Designing a nanobody against a bacterial polymerase beta nucleotidyltransferase domain

This site confronts a binder with many aspartates and glutamates, which give up water reluctantly unless offered charged or hydrogen-bonding partners. Beside them lie aromatic and aliphatic side chains with quite different needs. A single nanobody must suit both surfaces.

The target, a bacterial polymerase beta nucleotidyltransferase domain-containing protein: MQIIADTLRPYAKKITTIGLFGSRATGTYRENSDIDLVLYGTLDENDVDHLHTLFEESSLPVKVDVMAYHLIDYPPLKAHVTAVMRPLFSKGNDFDPL

The starting nanobody: QVQLVESGGGLVQAGGSLRLSCAASRRLSYKYYMAWFRQAPGKEREFVAKISLRDDETTYGDSVKGRFTISRDKGKNTVYLQMDSLKPEDTAVYYCAAFHDLFDSGNPDGAQYWGQGTQVTVSS

Structure prediction before any mutation:
Amino acid sequence: MQIIADTLRPYAKKITTIGLFGSRATGTYRENSDIDLVLYGTLDENDVDHLHTLFEESSLPVKVDVMAYHLIDYPPLKAHVTAVMRPLFSKGNDFDPL
Amino acid sequence: QVQLVESGGGLVQAGGSLRLSCAASRRLSYKYYMAWFRQAPGKEREFVAKISLRDDETTYGDSVKGRFTISRDKGKNTVYLQMDSLKPEDTAVYYCAAFHDLFDSGNPDGAQYWGQGTQVTVSS
Repeated sequence: MQIIADTLRPYAKKITTIGLFGSRATGTYRENSDIDLVLYGTLDENDVDHLHTLFEESSLPVKVDVMAYHLIDYPPLKAHVTAVMRPLFSKGNDFDPL
Repeated sequence: QVQLVESGGGLVQAGGSLRLSCAASRRLSYKYYMAWFRQAPGKEREFVAKISLRDDETTYGDSVKGRFTISRDKGKNTVYLQMDSLKPEDTAVYYCAAFHDLFDSGNPDGAQYWGQGTQVTVSS
């Protein structure tokens, strides 16, 4: 989690909430499961592309996927994320691990 | 917000080969599959091939196994369909599609993005 927070820190002003979804949010994950992040705020598509690169270059032992919530353009996916999302960090907290 | 653009279609004699390309306008995450479907006039859209962006695992429709090969260029956001030993019954519009793995049901209703299609015509 600290590596995730450090990776996101250059974009902190554009992020209001960092959320978890997928198997880790629903409790169905394994130790080596992917980390699926949804980011709330004002990130644009270029910011998201850069974050994919930063996570690919990170030292994390698992894959990390990132989405910007407001950029999700497929309603079934957006509905799924809305239903299962679990916050990790919010603007009312520092970007410290929860 | 992702556009898929197919190219490489055309007219070819039976027994010939074509290579289709599908370029994505932005990088898709490793959580996606890229797939080819085809539709002949008066028929439903038929699954042709898919490739996982996670591990490059491939799956083929029964009618094209051994003749068609799906591959991709990770650096260029492009997926290819190499079509060999073409038959008149391969004549169709070929569509590129992308599926998030949450919605991979193996049918076209789960596709998040579609290309416009490219015509392949195989003459006898």

All structures and outcomes here are computed, and none is confirmed by experiment. Numbering is sequential along each chain and follows no antibody scheme. Every change is in the binder, and each round is compared with the reference, the best design so far.

Round 1. Problem: Is it true that Leu28Ile is predicted to bind more poorly than the reference? Solution: No, predicted binding is comparable. Neither side chain makes steady target contact from this CDR1 position. The starting design remains the reference.

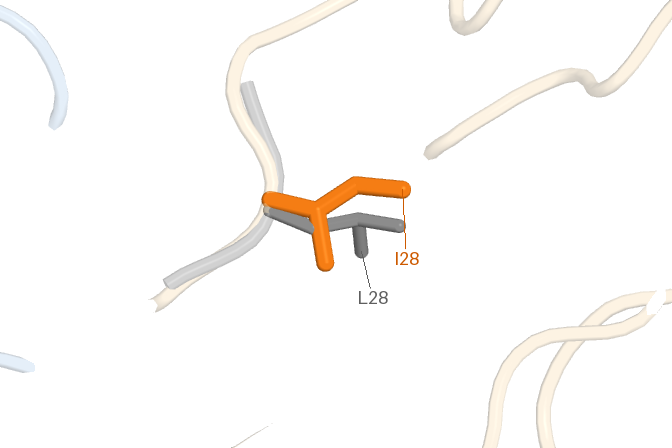
Leu28Ile, with no target residue near enough to draw; close-ups show old side chains in gray, new ones in orange and target residues in blue. Only one of the repeated predictions is pictured each time, with dashes for its possible hydrogen bonds; the discussion ignores those that don't recur across predictions.

Round 2. Problem: Is Tyr30Asn expected to keep, gain or lose binding? Solution: It is expected to lose binding. Tyr30 in CDR1 lies against target Asp34, Lys63, Val64 and Asp65, and hydrogen-bonds to the Asp65 backbone. With asparagine, the complex cannot be modelled reliably, perhaps because a small amide cannot cover this surface. Tyrosine stays.

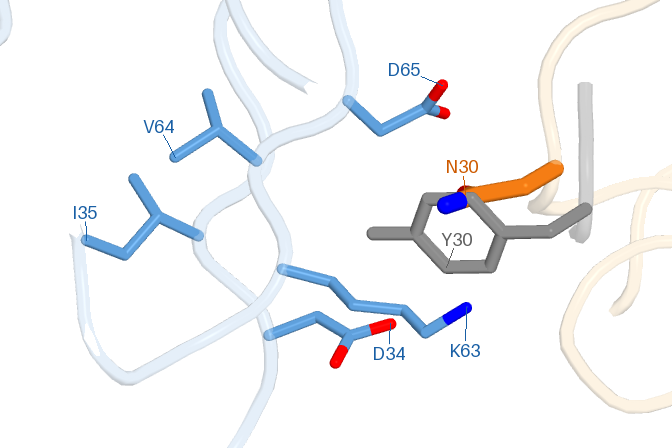
Tyr30Asn beside target Asp34, Lys63, Val64 and Asp65.

Round 3. Problem: Does Phe103Leu reduce predicted affinity? Solution: Yes, it does. Phe103 in CDR3 rests on the target's hydrophobic patch of Tyr74, Pro76 and Leu77. The leucine variant has no dependable placement, which suggests that hydrophobicity without a broad ring is insufficient. Phenylalanine stays.

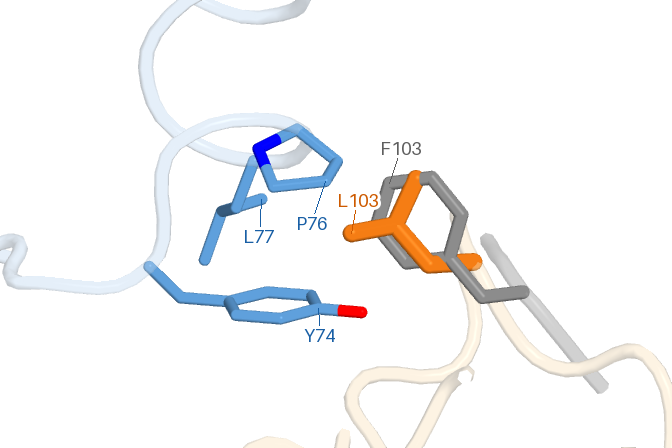
Phe103Leu beside target Tyr74, Pro76 and Leu77.

Round 4. Problem: Is Gly110Asn a stronger binder in the model? Solution: Yes, stronger. Gly110 in CDR3 only grazes target Tyr74, whereas Asn110 hydrogen-bonds to it through its own backbone. Binder Arg54 also settles against target Lys63. Replacing flexible glycine may steady the loop. This variant becomes the reference.

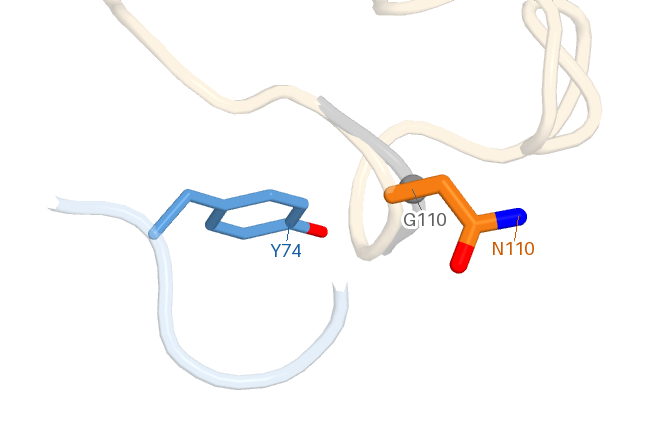
Gly110Asn beside target Tyr74.

Round 5. Problem: Is Arg27Ser/Lys31Arg/Tyr113Lys likely to harm binding? Solution: Yes, harm is predicted. Arg27 in CDR1 spans a target helix, hydrogen-bonding to Thr53 and the Asp49 backbone, leaning on His52 and forming a salt bridge with Glu56; serine merely brushes Asp49. Nearby, Arg31 keeps lysine's salt bridge to target Asp36 but loses Asp34. In CDR3, Lys113 gives up tyrosine's packing and hydrogen bond with target Asp73. The blame cannot be apportioned, and all three changes are dropped.

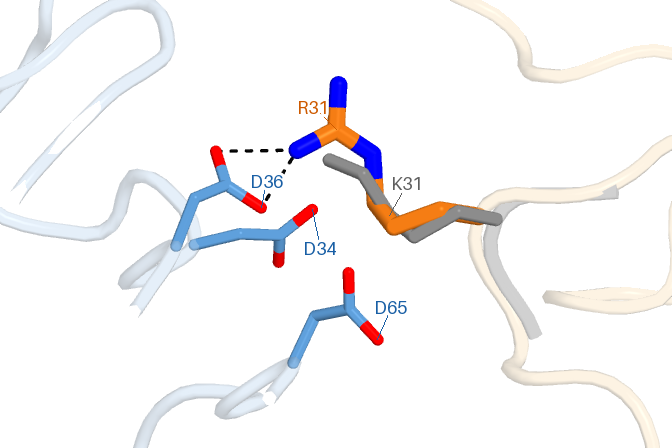
Lys31Arg beside target Asp34, Asp36 and Asp65.

Round 6. Problem: Should one worry that Arg27His might wreck binding? Solution: Binding is indeed predicted to worsen. Histidine still touches target His52 but loses the polar links to Asp49, Thr53 and Glu56. Shorter and mostly uncharged, it seems unable to replace arginine, which stays.

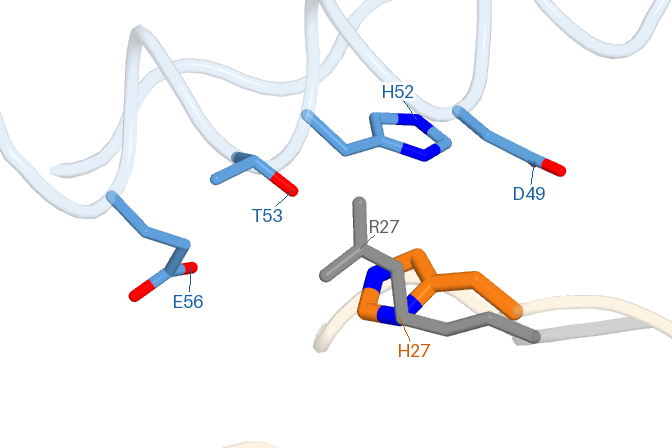
Arg27His beside target Asp49, His52, Thr53 and Glu56.

Round 7. Problem: Is it true that Arg26Lys binds more poorly in the model? Solution: Yes, it does. Arg26 in CDR1 forms salt bridges with target Glu45 and Asp49, and hydrogen-bonds to Asn46 and the Glu45 backbone. Lysine retains only the packing and salt bridge with Glu45, although binder Arg27 picks up Asp49. Arginine's broad guanidinium group probably matters beyond its charge, and it stays.

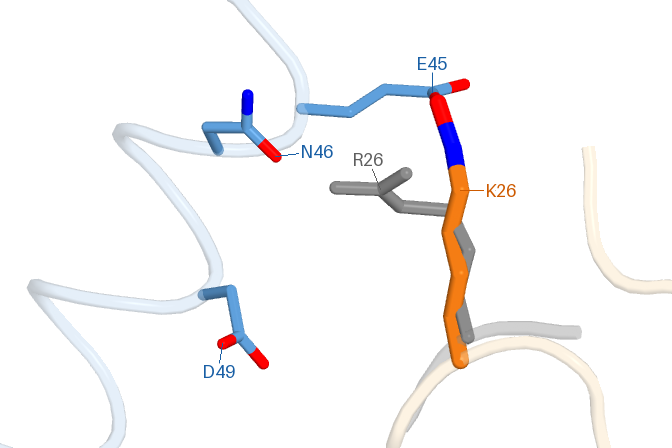
Arg26Lys beside target Glu45, Asn46 and Asp49.

Round 8. Problem: Is Arg27Tyr/Ser29Gly/Phe103Ser expected to keep, gain or lose binding? Solution: A large loss is expected. The changes remove the arginine facing target Glu56, the CDR1 hydroxyl that hydrogen-bonds to target Asp65, and the ring on the hydrophobic patch. No trustworthy complex emerges, and the individual effects cannot be separated. The reference stands.

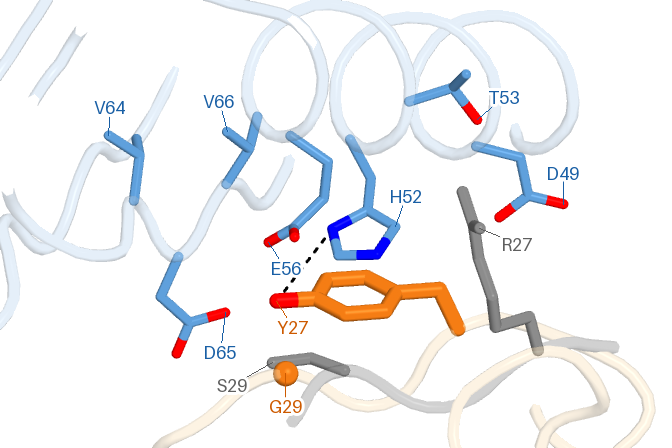
Arg27Tyr/Ser29Gly near target Asp49, His52, Thr53, Glu56 and Asp65.

Round 9. Problem: Does Arg27Thr reduce predicted affinity? Solution: Yes, it does. Threonine scarcely reaches target Asp49 and loses His52, Thr53 and Glu56. A new hydrogen bond from binder Tyr30 to the target's Lys63 backbone does not compensate. Length and charge again appear important, and arginine stays.

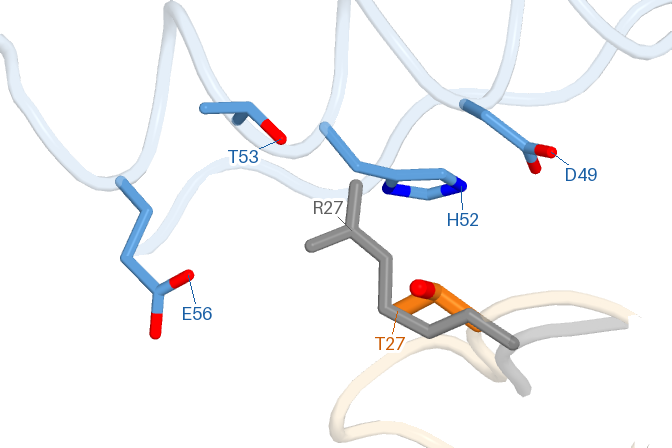
Arg27Thr beside target Asp49, His52, Thr53 and Glu56.

Round 10. Problem: Is Lys31Arg/His100Phe a stronger binder in the model? Solution: No, weaker. His100 in CDR3 touches target Leu77, and phenylalanine extends that contact to Phe21 and Met67. However, Arg31 loses the salt bridge to target Asp34, and binder Tyr30 loses its hydrogen bond to the Asp65 backbone. Added hydrophobic contact evidently guarantees nothing, though neither change is tested alone. Both are dropped.

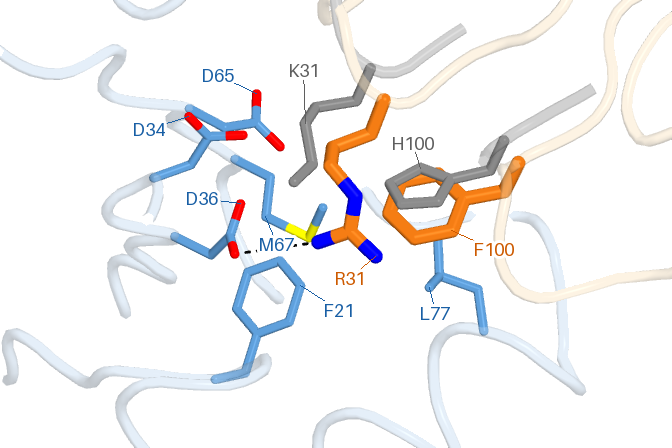
Lys31Arg/His100Phe among target Phe21, Asp34, Asp36, Asp65, Met67 and Leu77.

Round 11. Problem: Is Tyr30Phe/Lys31Arg likely to harm binding? Solution: No, a benefit is predicted. Phe30 preserves the packing on target Asp34, Lys63, Val64 and Asp65, without tyrosine's hydrogen bond. Arg31 still pairs with Asp36 and rests on Asp65, but lacks the Asp34 salt bridge. These contacts do not explain the gain, and neither change can claim it alone. Both enter the reference.

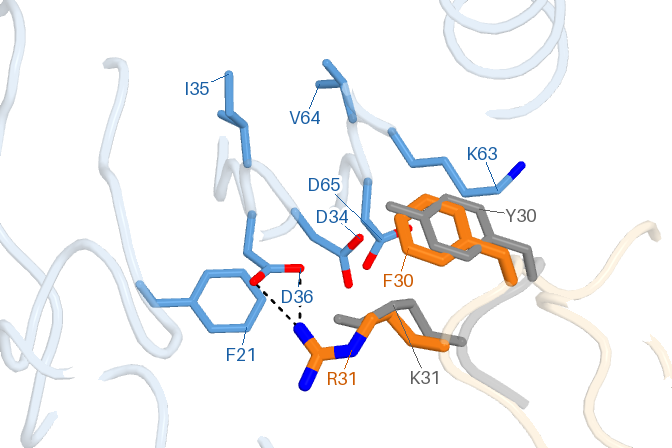
Tyr30Phe/Lys31Arg near target Asp34, Asp36, Lys63, Val64 and Asp65.

Round 12. Problem: Should one worry about Leu28Ile now that its neighbours have changed? Solution: No, predicted binding is about the same. Position 28 still has no lasting hold on the target with either residue. Leucine stays.

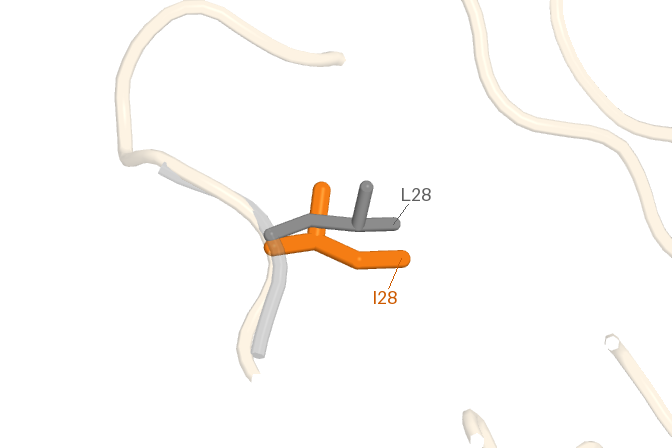
Leu28Ile, with no target residue within drawing range.

Round 13. Problem: Is it true that Phe30Arg is predicted to bind more poorly? Solution: Yes, it is. Arginine gains a salt bridge to target Asp34 and still touches Lys63, but abandons Val64 and Asp65. Binder Arg31 also slips off Asp65. Even among acidic residues, a ring's coverage seems worth more here than another charge. Phenylalanine stays.

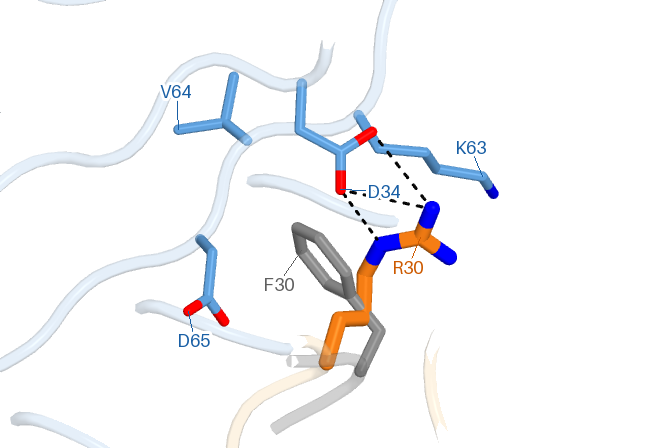
Phe30Arg beside target Asp34, Lys63, Val64 and Asp65.

Round 14. Problem: Is Arg54Ser/Gly106Glu/Asp109Asn expected to keep, gain or lose binding? Solution: It is expected to gain. Arg54 in CDR2 pairs with target Asp34 and lies against Lys63; Ser54 instead hydrogen-bonds to Lys63 through its own backbone. In CDR3, position 106 remains without steady contact and position 109 still just skims target Tyr74. Removing a positive charge beside Lys63 might help, but no change is isolated. All three join the reference.

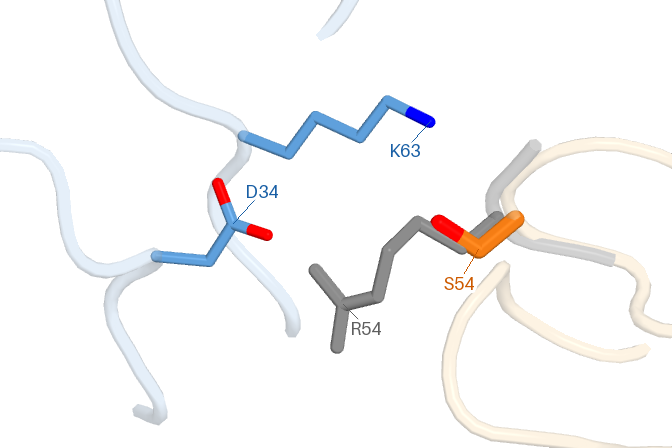
Arg54Ser beside target Asp34 and Lys63.

Round 15. Problem: Does Leu28Ile/Phe30Ser reduce predicted affinity? Solution: Yes, greatly. Ser30 hydrogen-bonds to target Asp65 but forfeits all the ring's packing, while Ile28 makes no steady contact. Binder Ser54 also loses target Lys63, and binder Tyr113 loses target Asp73. Given the earlier neutrality of Leu28Ile, the missing ring is the likely cause. Neither change is kept.

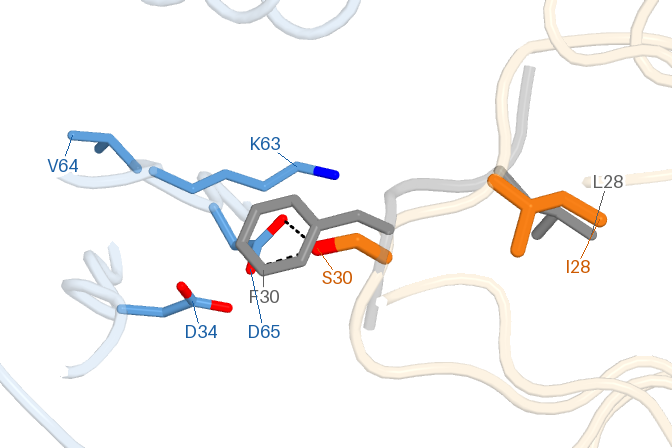
Leu28Ile/Phe30Ser with target Asp34, Lys63, Val64 and Asp65.

Round 16. Problem: Is Leu28Ile alone a stronger binder than the current reference in the model? Solution: No, about equivalent. Again neither side chain engages the target steadily, which points to Phe30Ser as the source of the previous loss. Leucine stays.

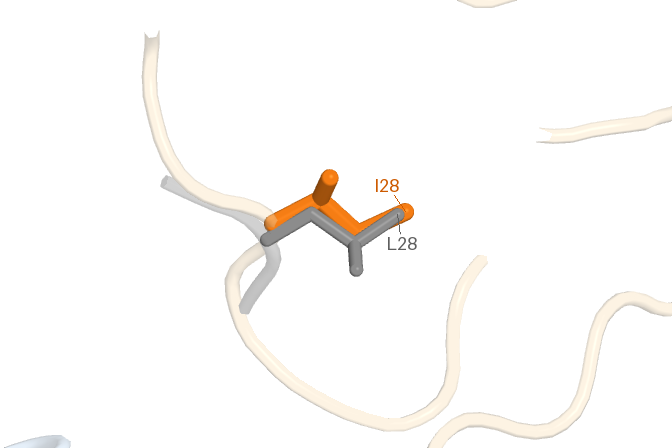
Leu28Ile, with no target residue close enough to show.

The best design is the reference from round 14, carrying Tyr30Phe/Lys31Arg/Arg54Ser/Gly106Glu/Asp109Asn/Gly110Asn. It is predicted to bind far better than the starting nanobody, with moderate confidence in the modelled interface.

Its sequence: QVQLVESGGGLVQAGGSLRLSCAASRRLSFRYYMAWFRQAPGKEREFVAKISLSDDETTYGDSVKGRFTISRDKGKNTVYLQMDSLKPEDTAVYYCAAFHDLFDSENPNNAQYWGQGTQVTVSS

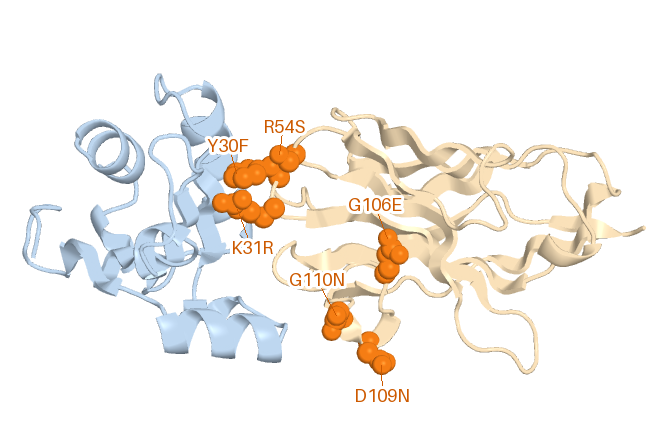
The final complex, with the target pale blue, the binder pale orange and side chains that differ from the start as orange spheres.

For this target, the predictions favor arginines at binder positions 26 and 27, reaching target Glu45 and Asp49 from the first and Thr53 and Glu56 from the second. They favor an aromatic ring at 30 across the target's Lys63 to Asp65 stretch, phenylalanine at 103 on target Tyr74, Pro76 and Leu77, and asparagine over glycine at 110.

Less firmly, since these positions are never changed alone, the best model places Ser29 at target Asp65, a positive side chain at 31 facing Asp36, Ser54 at Lys63 and Tyr113 at Asp73. Position 28 accepts leucine or isoleucine. The predictions argue against shortening either key arginine, shrinking the ring at 103, or trading the ring at 30 for a small polar or positively charged side chain.